The binder covers a surface of the bacterial type II toxin-antitoxin HicA family toxin that runs from a set of strands, across neighbouring loops, to a helix. The strands present basic side chains beside hydrophobic ones, while the helix offers a tyrosine among mostly polar residues.

Target sequence: MSVDKKFLKKLLSGLVDRNLRFEDLRKLLRDFGFQERIKGSHHIFFKSGIEEIINLQPLENGKAKPYQVKQVRNLILKYKLHKGVADV

The starting design is a helical minibinder of 92 residues: MSERARRLVEAIFEDLDEKGRGIDENNTEGVDLELVRALAQEFEAILENPEGMEESLALLLESLRDAGPKEAAVLARELRRVYRRYLRRQAQ

Predicted starting complex, target first:
């Protein structure tokens, strides 16, 4: 697992939800082992053992939508996905 | 829930109803049910978190713009179920 620790710390802080890049969030989910499929502009993420299905779409400026960032943070905390990452 | 948030919810339903006009929302053949579930979960999470609800609803409305007719019809049904449950909980 090659999770970007700097990005993960920013995500978990909750202080920069309006300024996180869509592609960084997308990579984070893949690094946590989520599978991804694309339908239109929707990037749909799922993983065995996780009940929720995550939909991401980028804003026109390439940023992630703040409410989707919040959803991903809450999911990481709920399933303690960050506990497998040192120093986070 | 603010008056602006209520209008945004109404706009979501108006958009989905227009796109899904004439489609049987009970026929889910060919509908991406995982996408429908994900969007319903997004809507529920937005409603349960008052912070930034207006902005989140506006962004969800934008998310829905590329839904096809069959998906829009099913979404309209599913999001109404979520919204009715939310409203009942608010009335308690």
């Amino acid at each position: 697992m090659s999770v970007d620790k700097k990005f993960l710390k920013k995500l978990l802080s909750g202080l920069v939800d309006r300024n996180l890049r869509f592609e960084d969030l997308r990579k984070l989910l893949r690094d946590f082992g989520f599978q991804e499929r694309i339908k239109g502009s929707h990037h749909i993420f799922f993983k065995s053992g996780i009940e929720e299905i995550i939909n991401l779409q980028p804003l026109e400026n390439g940023k992630a939508k703040p409410y989707q960032v919040k959803q991903v943070r809450n999911l990481i905390l709920k399933y303690k996905l960050h506990k497998g990452v040192a120093d986070v | 829930m603010s008056e602006r948030a209520r209008r945004l919810v109404e706009a979501i339903f108006e958009d989905l109803d227009e796109k899904g006009r004439g489609i049987d929302e009970n026929n889910t053949e060919g509908v991406d049910l995982e996408l429908v579930r994900a969007l319903a979960q997004e809507f529920e999470a937005i409603l349960e978190n008052p912070e930034g609800m207006e902005e989140s609803l506006a962004l969800l409305l934008e998310s829905l713009r590329d839904a096809g007719p069959k998906e829009a019809a099913v979404l309209a049904r599913e999001l109404r179920r979520v919204y009715r449950r939310y409203l009942r909980r608010q009335a308690q």

All structures and outcomes here are computed predictions, and none has been confirmed by experiment. Each variant is built on the best design so far, called the incumbent, and compared with it.

## Variant 1: Glu42Ile

Glu42, in binder helix 2, hydrogen bonds to target Asn55 and Tyr67 and rests against them and Gln71. With isoleucine in its place, computed binding goes down sharply. The binder no longer has a reliable placement on the target, probably because a branched hydrocarbon cannot supply the glutamate's hydrogen bonds.

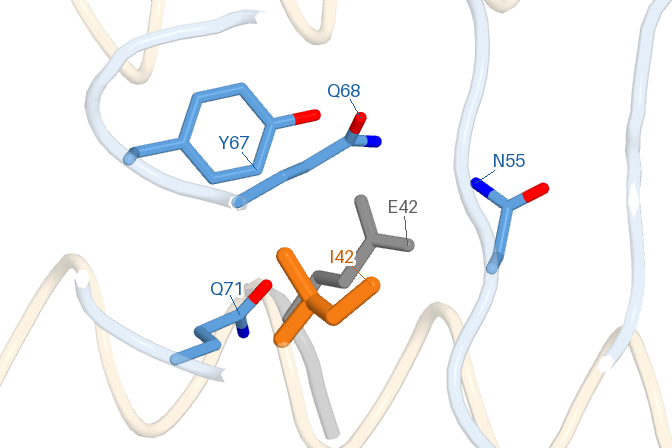
Glu42Ile overlaid on the incumbent's pose, with the old side chain in gray, the new one in orange and target Asn55, Tyr67, Gln68 and Gln71 in blue. Each close-up shows one of several predicted models, with close polar atoms joined by dashes; a bond that most other predictions lack is treated as absent in the text.

## Variant 2: Ala5Val and Glu51Asp

Binder Ala5, in helix 1, has no consistent contact with the target, and binder Glu51, in a loop, only grazes target Lys70. Computed binding stays about level, and the incumbent is kept. Neither new residue engages the target steadily, which suggests that both lie too far to the side for these modest changes to matter.

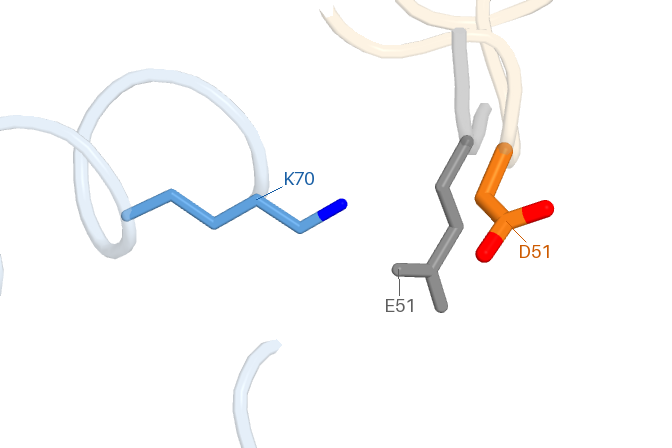
Glu51Asp, shown with target Lys70.

## Variant 3: Glu71Lys

This substitution reverses the charge of Glu71, in binder helix 4, which forms a salt bridge with target Lys39. Computed binding falls a long way. The lysine merely brushes target His42, binder Asp32 loses its own bridge to Lys39, and binder Asp66 loses a hydrogen bond to target Ser41, although binder Glu42 gains one to target Gln68. A positive charge facing Lys39 probably unsettles this end of the interface.

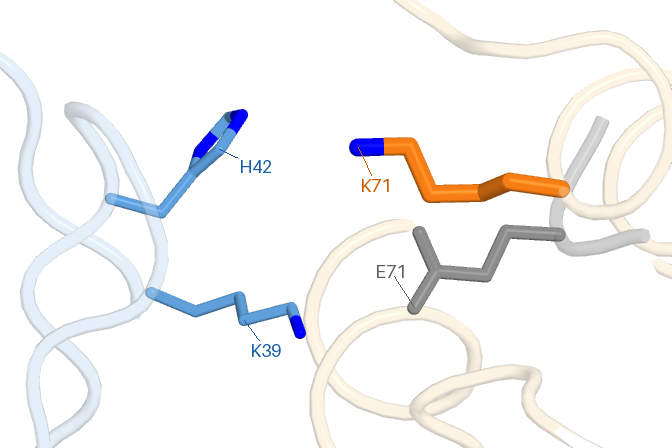
Glu71Lys, shown with target Lys39 and His42.

## Variant 4: Glu42Asp and Ser63Arg

Binder Glu42, the partner of target Asn55 and Tyr67, is shortened by one carbon. Binder Ser63, which skims target His42, Gln57, Lys65 and Tyr67 from helix 3, becomes arginine. The result is a large drop in computed binding, with no dependable bound arrangement. Aspartate may fall short of the glutamate's partners, or arginine may crowd the interface near a target lysine; the effects cannot be separated.

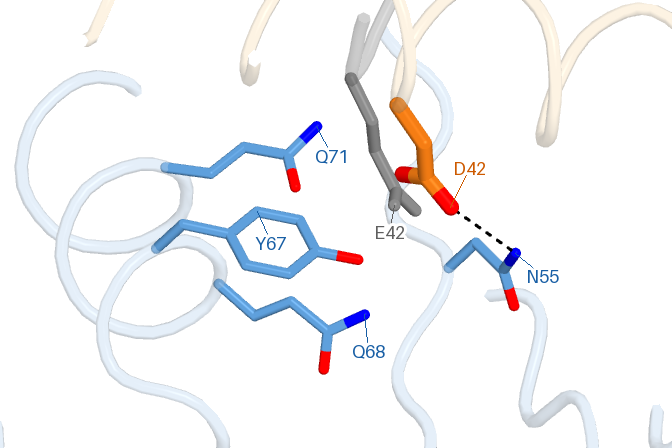
Glu42Asp, with target Asn55, Tyr67, Gln68 and Gln71.

## Variant 5: Ile46Tyr

Ile46, in binder helix 2, lies against target Tyr67. Tyrosine here sends computed binding far down and leaves the binder's position uncertain. The space beside the target's ring plausibly suits a compact aliphatic group better than a longer, rigid aromatic one.

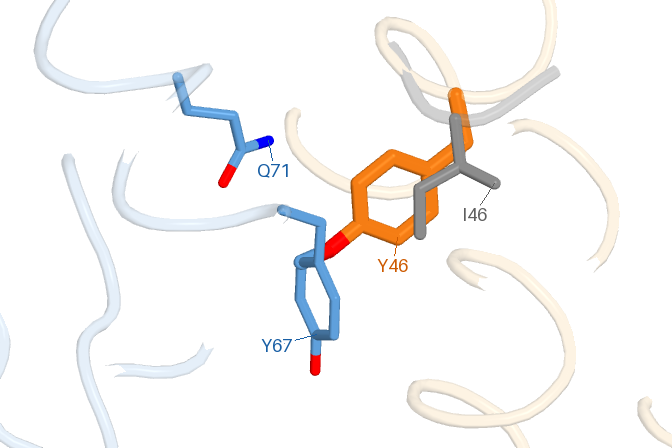
Ile46Tyr, with target Tyr67 and Gln71.

## Variant 6: Asp32Gly and Glu51Tyr

Both positions lie in binder loops, where Asp32 forms salt bridges with target Arg37 and Lys39, and Glu51 just reaches target Lys70. Computed binding goes down steeply. Glycine keeps only faint contact with Lys39, the tyrosine remains marginal, and binder Glu42 adds a hydrogen bond to target Gln68. Removal of the salt bridges is the likelier cause, though neither substitution is tested alone.

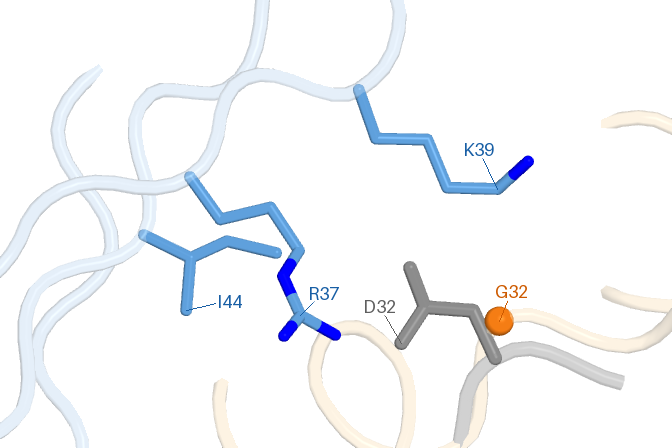
Asp32Gly, with target Arg37, Lys39 and Ile44.

## Variant 7: Glu42Leu and Glu55Ser

The binder gives up Glu42, hydrogen bonded to target Asn55 and Tyr67, together with Glu55 in helix 3, which pairs with target Arg18. A heavy loss of computed binding follows, and no trustworthy complex emerges. Leucine shares isoleucine's lack of side-chain hydrogen bonding, which could be enough to explain it, but removing the partner of Arg18 may contribute.

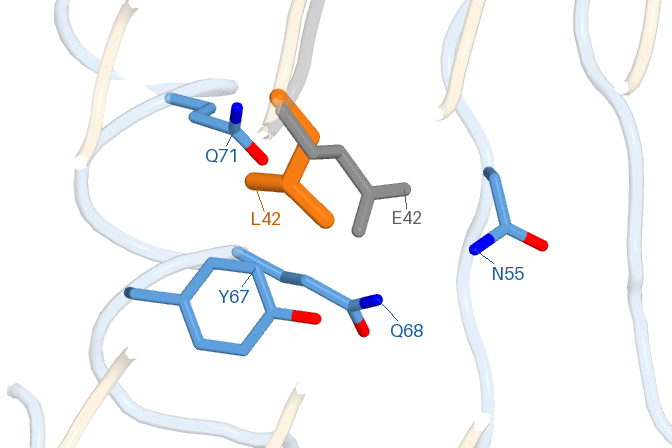
Glu42Leu overlaid on the incumbent's pose, with target Asn55, Tyr67, Gln68 and Gln71.

## Variant 8: Ser56Tyr

Ser56 is a small residue in binder helix 3 that touches target Tyr67. When it becomes tyrosine, computed binding goes down. The new ring reaches target Pro66 as well as Tyr67, but binder Glu42 no longer rests on target Gln71. The added bulk may nudge the binder out of its fit against the target helix.

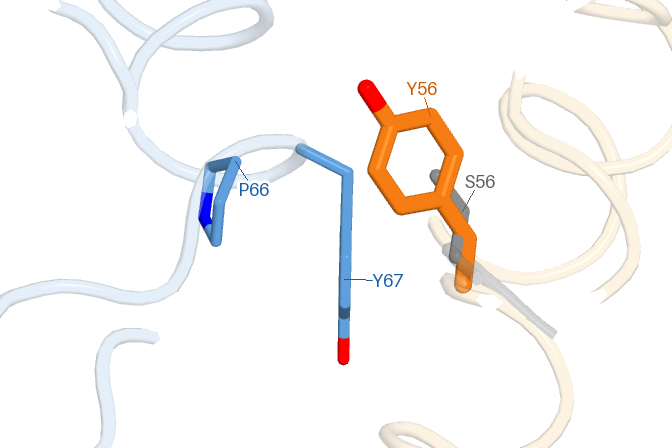
Ser56Tyr, with target Pro66 and Tyr67.

## Variant 9: Leu60Phe

Leu60, also in binder helix 3, makes only glancing contact with target Tyr67. Computed binding goes up with phenylalanine, and this variant becomes the incumbent. Phe60 settles against Tyr67, while binder Asp66 loses its hydrogen bond to target His42. The larger ring appears to fill space that leucine leaves open.

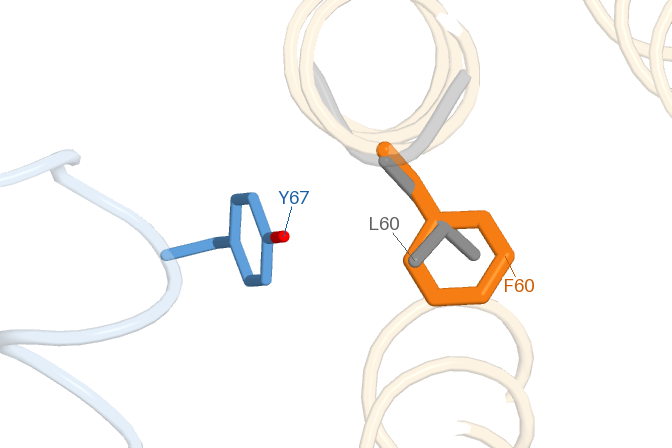
Leu60Phe, shown with target Tyr67.

## Variant 10: Glu34Gln and Glu71Asp

In the incumbent, Glu34 of binder helix 2 forms a salt bridge with target Arg37 and touches target Ile53, while binder Glu71 pairs with target Lys39. Together the substitutions raise computed binding, so both are carried forward with Phe60.

Gln34 hydrogen bonds to target Arg37 and lies across target Ile44, Phe46 and Ile53, and Asp71 preserves the bridge to Lys39. Binder Leu39 now meets target His42 and Asn55, and binder Ser63 gains a backbone hydrogen bond to target Gln57. A neutral amide may sit on the hydrophobic strand patch more easily than a carboxylate, but the shorter acid could also help.

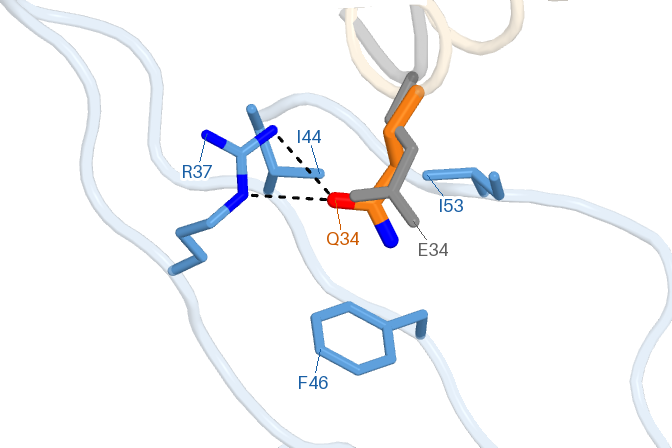
Glu34Gln, with target Arg37, Ile44, Phe46 and Ile53.

## Variant 11: Gln34Glu and Leu59Tyr

Binder Gln34, which spans target Arg37 and the hydrophobic patch, reverts to glutamate. Tyrosine replaces binder Leu59, a helix 3 residue that leans on target Lys65 and Tyr67 and makes a backbone hydrogen bond to Lys65. Computed binding drops substantially.

Glu34 regains its salt bridge but leaves the patch, and binder Leu39 parts from target His42 and Asn55. Tyr59 keeps the leucine's contacts and adds target Leu59 and Pro66. Poorer packing on the strands would fit variant 10, although crowding by the tyrosine may matter as much.

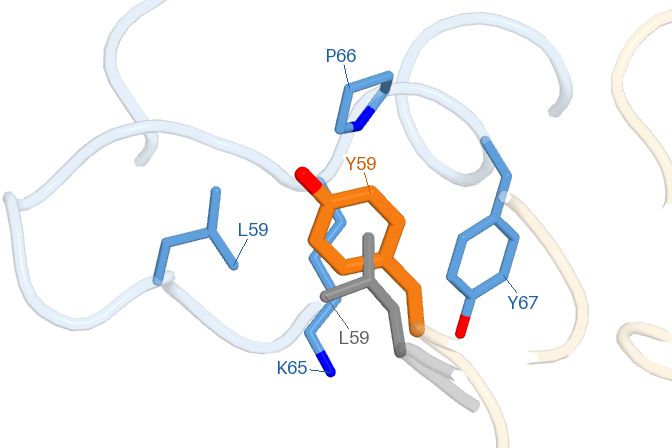
Binder substitution Leu59Tyr, with target Leu59, Lys65, Pro66 and Tyr67.

## Variant 12: Ser56Met

Binder Ser56, next to target Tyr67, takes a long, flexible side chain. Computed binding goes down by a wide margin. Methionine contacts target Pro66 and Tyr67, yet binder Asp32 and Leu39 lose their packing against target Lys39 and Asn55 respectively, and binder Glu42 loses a backbone hydrogen bond to target Gln71. As with tyrosine, enlargement seems to disturb the fit elsewhere, though size alone does not explain why methionine costs more.

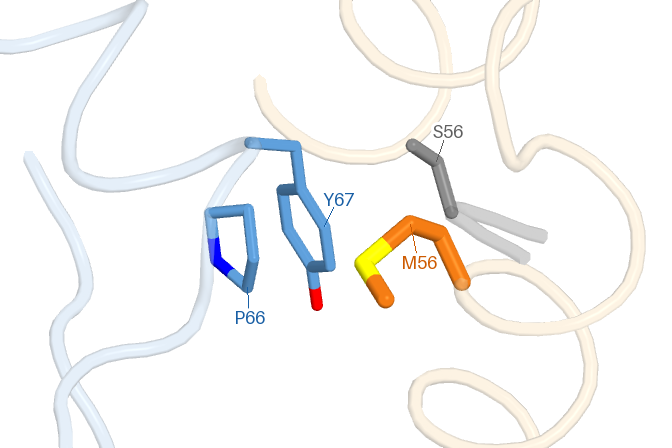
Ser56Met, with target Pro66 and Tyr67.

## Variant 13: Gln34Phe

Binder Gln34 combines a hydrogen bond to target Arg37 with contact on target Ile44, Phe46 and Ile53. Exchanging it for phenylalanine lowers computed binding. The ring covers the same residues but cannot make the hydrogen bond, and binder Asp32 loses its packing against target Lys39. The site apparently rewards a polar tip as well as coverage of the patch.

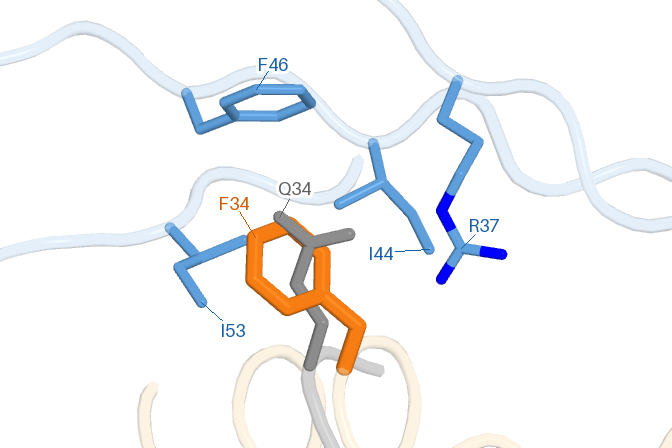
Gln34Phe, with target Arg37, Ile44, Phe46 and Ile53.

## Variant 14: Leu35Trp and Glu42Tyr

Large aromatics enter binder helix 2 at Leu35, which sits on target His42 and Ile44, and at Glu42, whose side chain now hydrogen bonds to target Asn55, Tyr67 and Gln68. Computed binding falls severely, and the prediction settles on no convincing complex. Losing the glutamate could account for this, as it could in the earlier variants, while tryptophan may also be too big for its site.

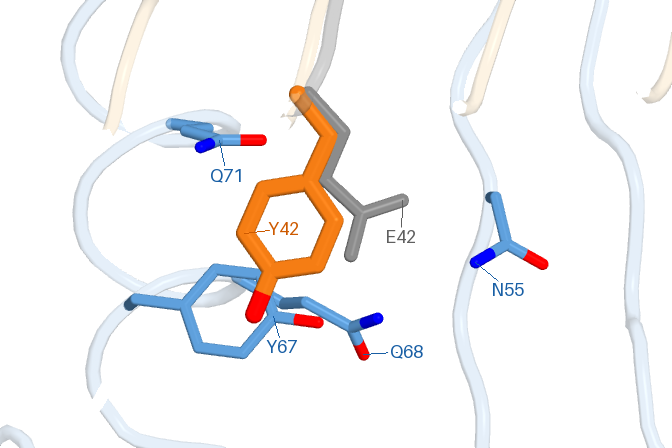
Glu42Tyr overlaid on the incumbent's pose, with target Asn55, Tyr67, Gln68 and Gln71.

## Variant 15: Asp32Lys and Asp66Tyr

In the binder's loops, Asp32 pairs with target Arg37 and Lys39, and Asp66 hydrogen bonds to target Ser41 and His42. Replacing both takes computed binding far below the incumbent's. The placement is too uncertain to assign new contacts. Lysine would be expected to repel the basic strand residues, and tyrosine may not fit the aspartate's polar site, but the share of each is unknown.

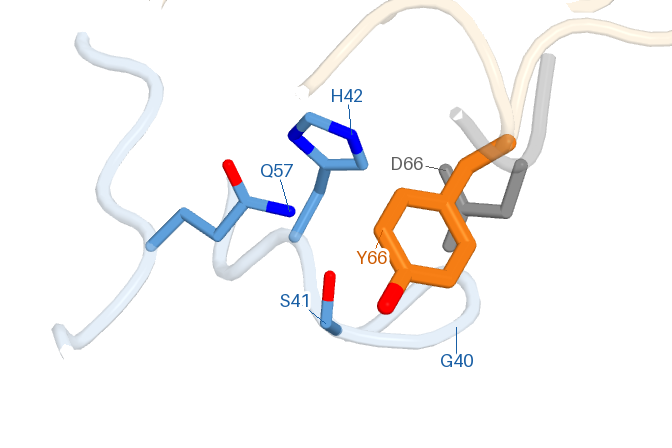
Asp66Tyr, with target Gly40, Ser41, His42 and Gln57.

## Variant 16: Ala45Phe

Ala45, in binder helix 2, sets its methyl group against target Gln71. With phenylalanine there, computed binding goes up, and the substitution is kept. The ring extends over target Lys70, Gln71 and Asn74, although binder Leu39 loses contact with target Asn55 and binder Glu42 loses its backbone hydrogen bond to Gln71. This stretch of target helix probably has room for a flat ring to lie along the carbon portions of its polar side chains.

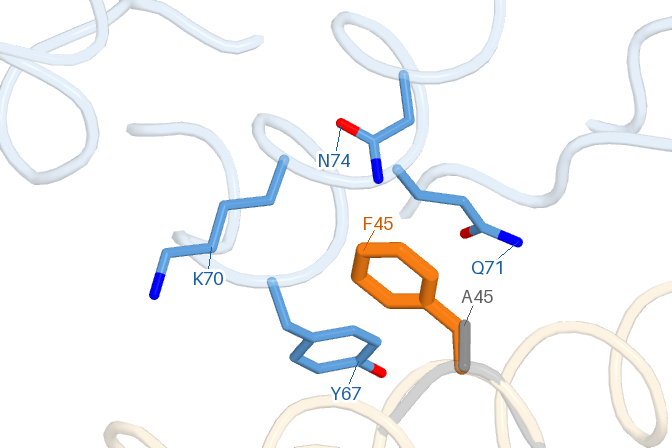
Ala45Phe, with target Tyr67, Lys70, Gln71 and Asn74.

## The resulting design

Variant 16 ranks best overall. It carries Glu34Gln, Ala45Phe, Leu60Phe and Glu71Asp, its computed binding is far above that of the start, and its interface is predicted with confidence.

Final sequence: MSERARRLVEAIFEDLDEKGRGIDENNTEGVDLQLVRALAQEFEFILENPEGMEESLALFLESLRDAGPKDAAVLARELRRVYRRYLRRQAQ

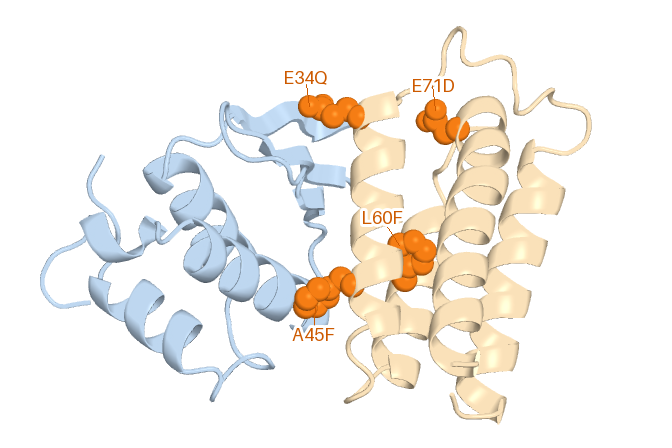
The whole final complex, with the target in pale blue, the binder in pale orange and the side chains that differ from the start as orange spheres.

## What this target wants from a binder

The predictions favor an interface built around binder helix 2, with glutamate at position 42 reaching target Asn55, Tyr67 and Gln68. Every variant that replaces it loses a reliable placement, though only isoleucine is tested alone. Over the strands, the preferred arrangement has acids at binder positions 32 and 71 facing target Lys39, with Asp32 also engaging target Arg37. Glutamine at binder position 34 appears to suit the boundary between that arginine and the hydrophobic patch. Binder Leu35, Glu55, Leu59 and Asp66 also hold contacts in the best design, but they are changed only in paired substitutions, so their individual importance is unresolved.

Around the target helix, the value of bulk depends on position. Computed binding benefits from phenylalanine at binder positions 45 and 60, although Phe60 is not among the main contacts of the final model. Nearby, the predictions prefer the binder's small Ser56 and compact Ile46 against target Tyr67. They argue against tyrosine at either of those sites, methionine at 56, phenylalanine at 34, and a positive charge facing target Lys39.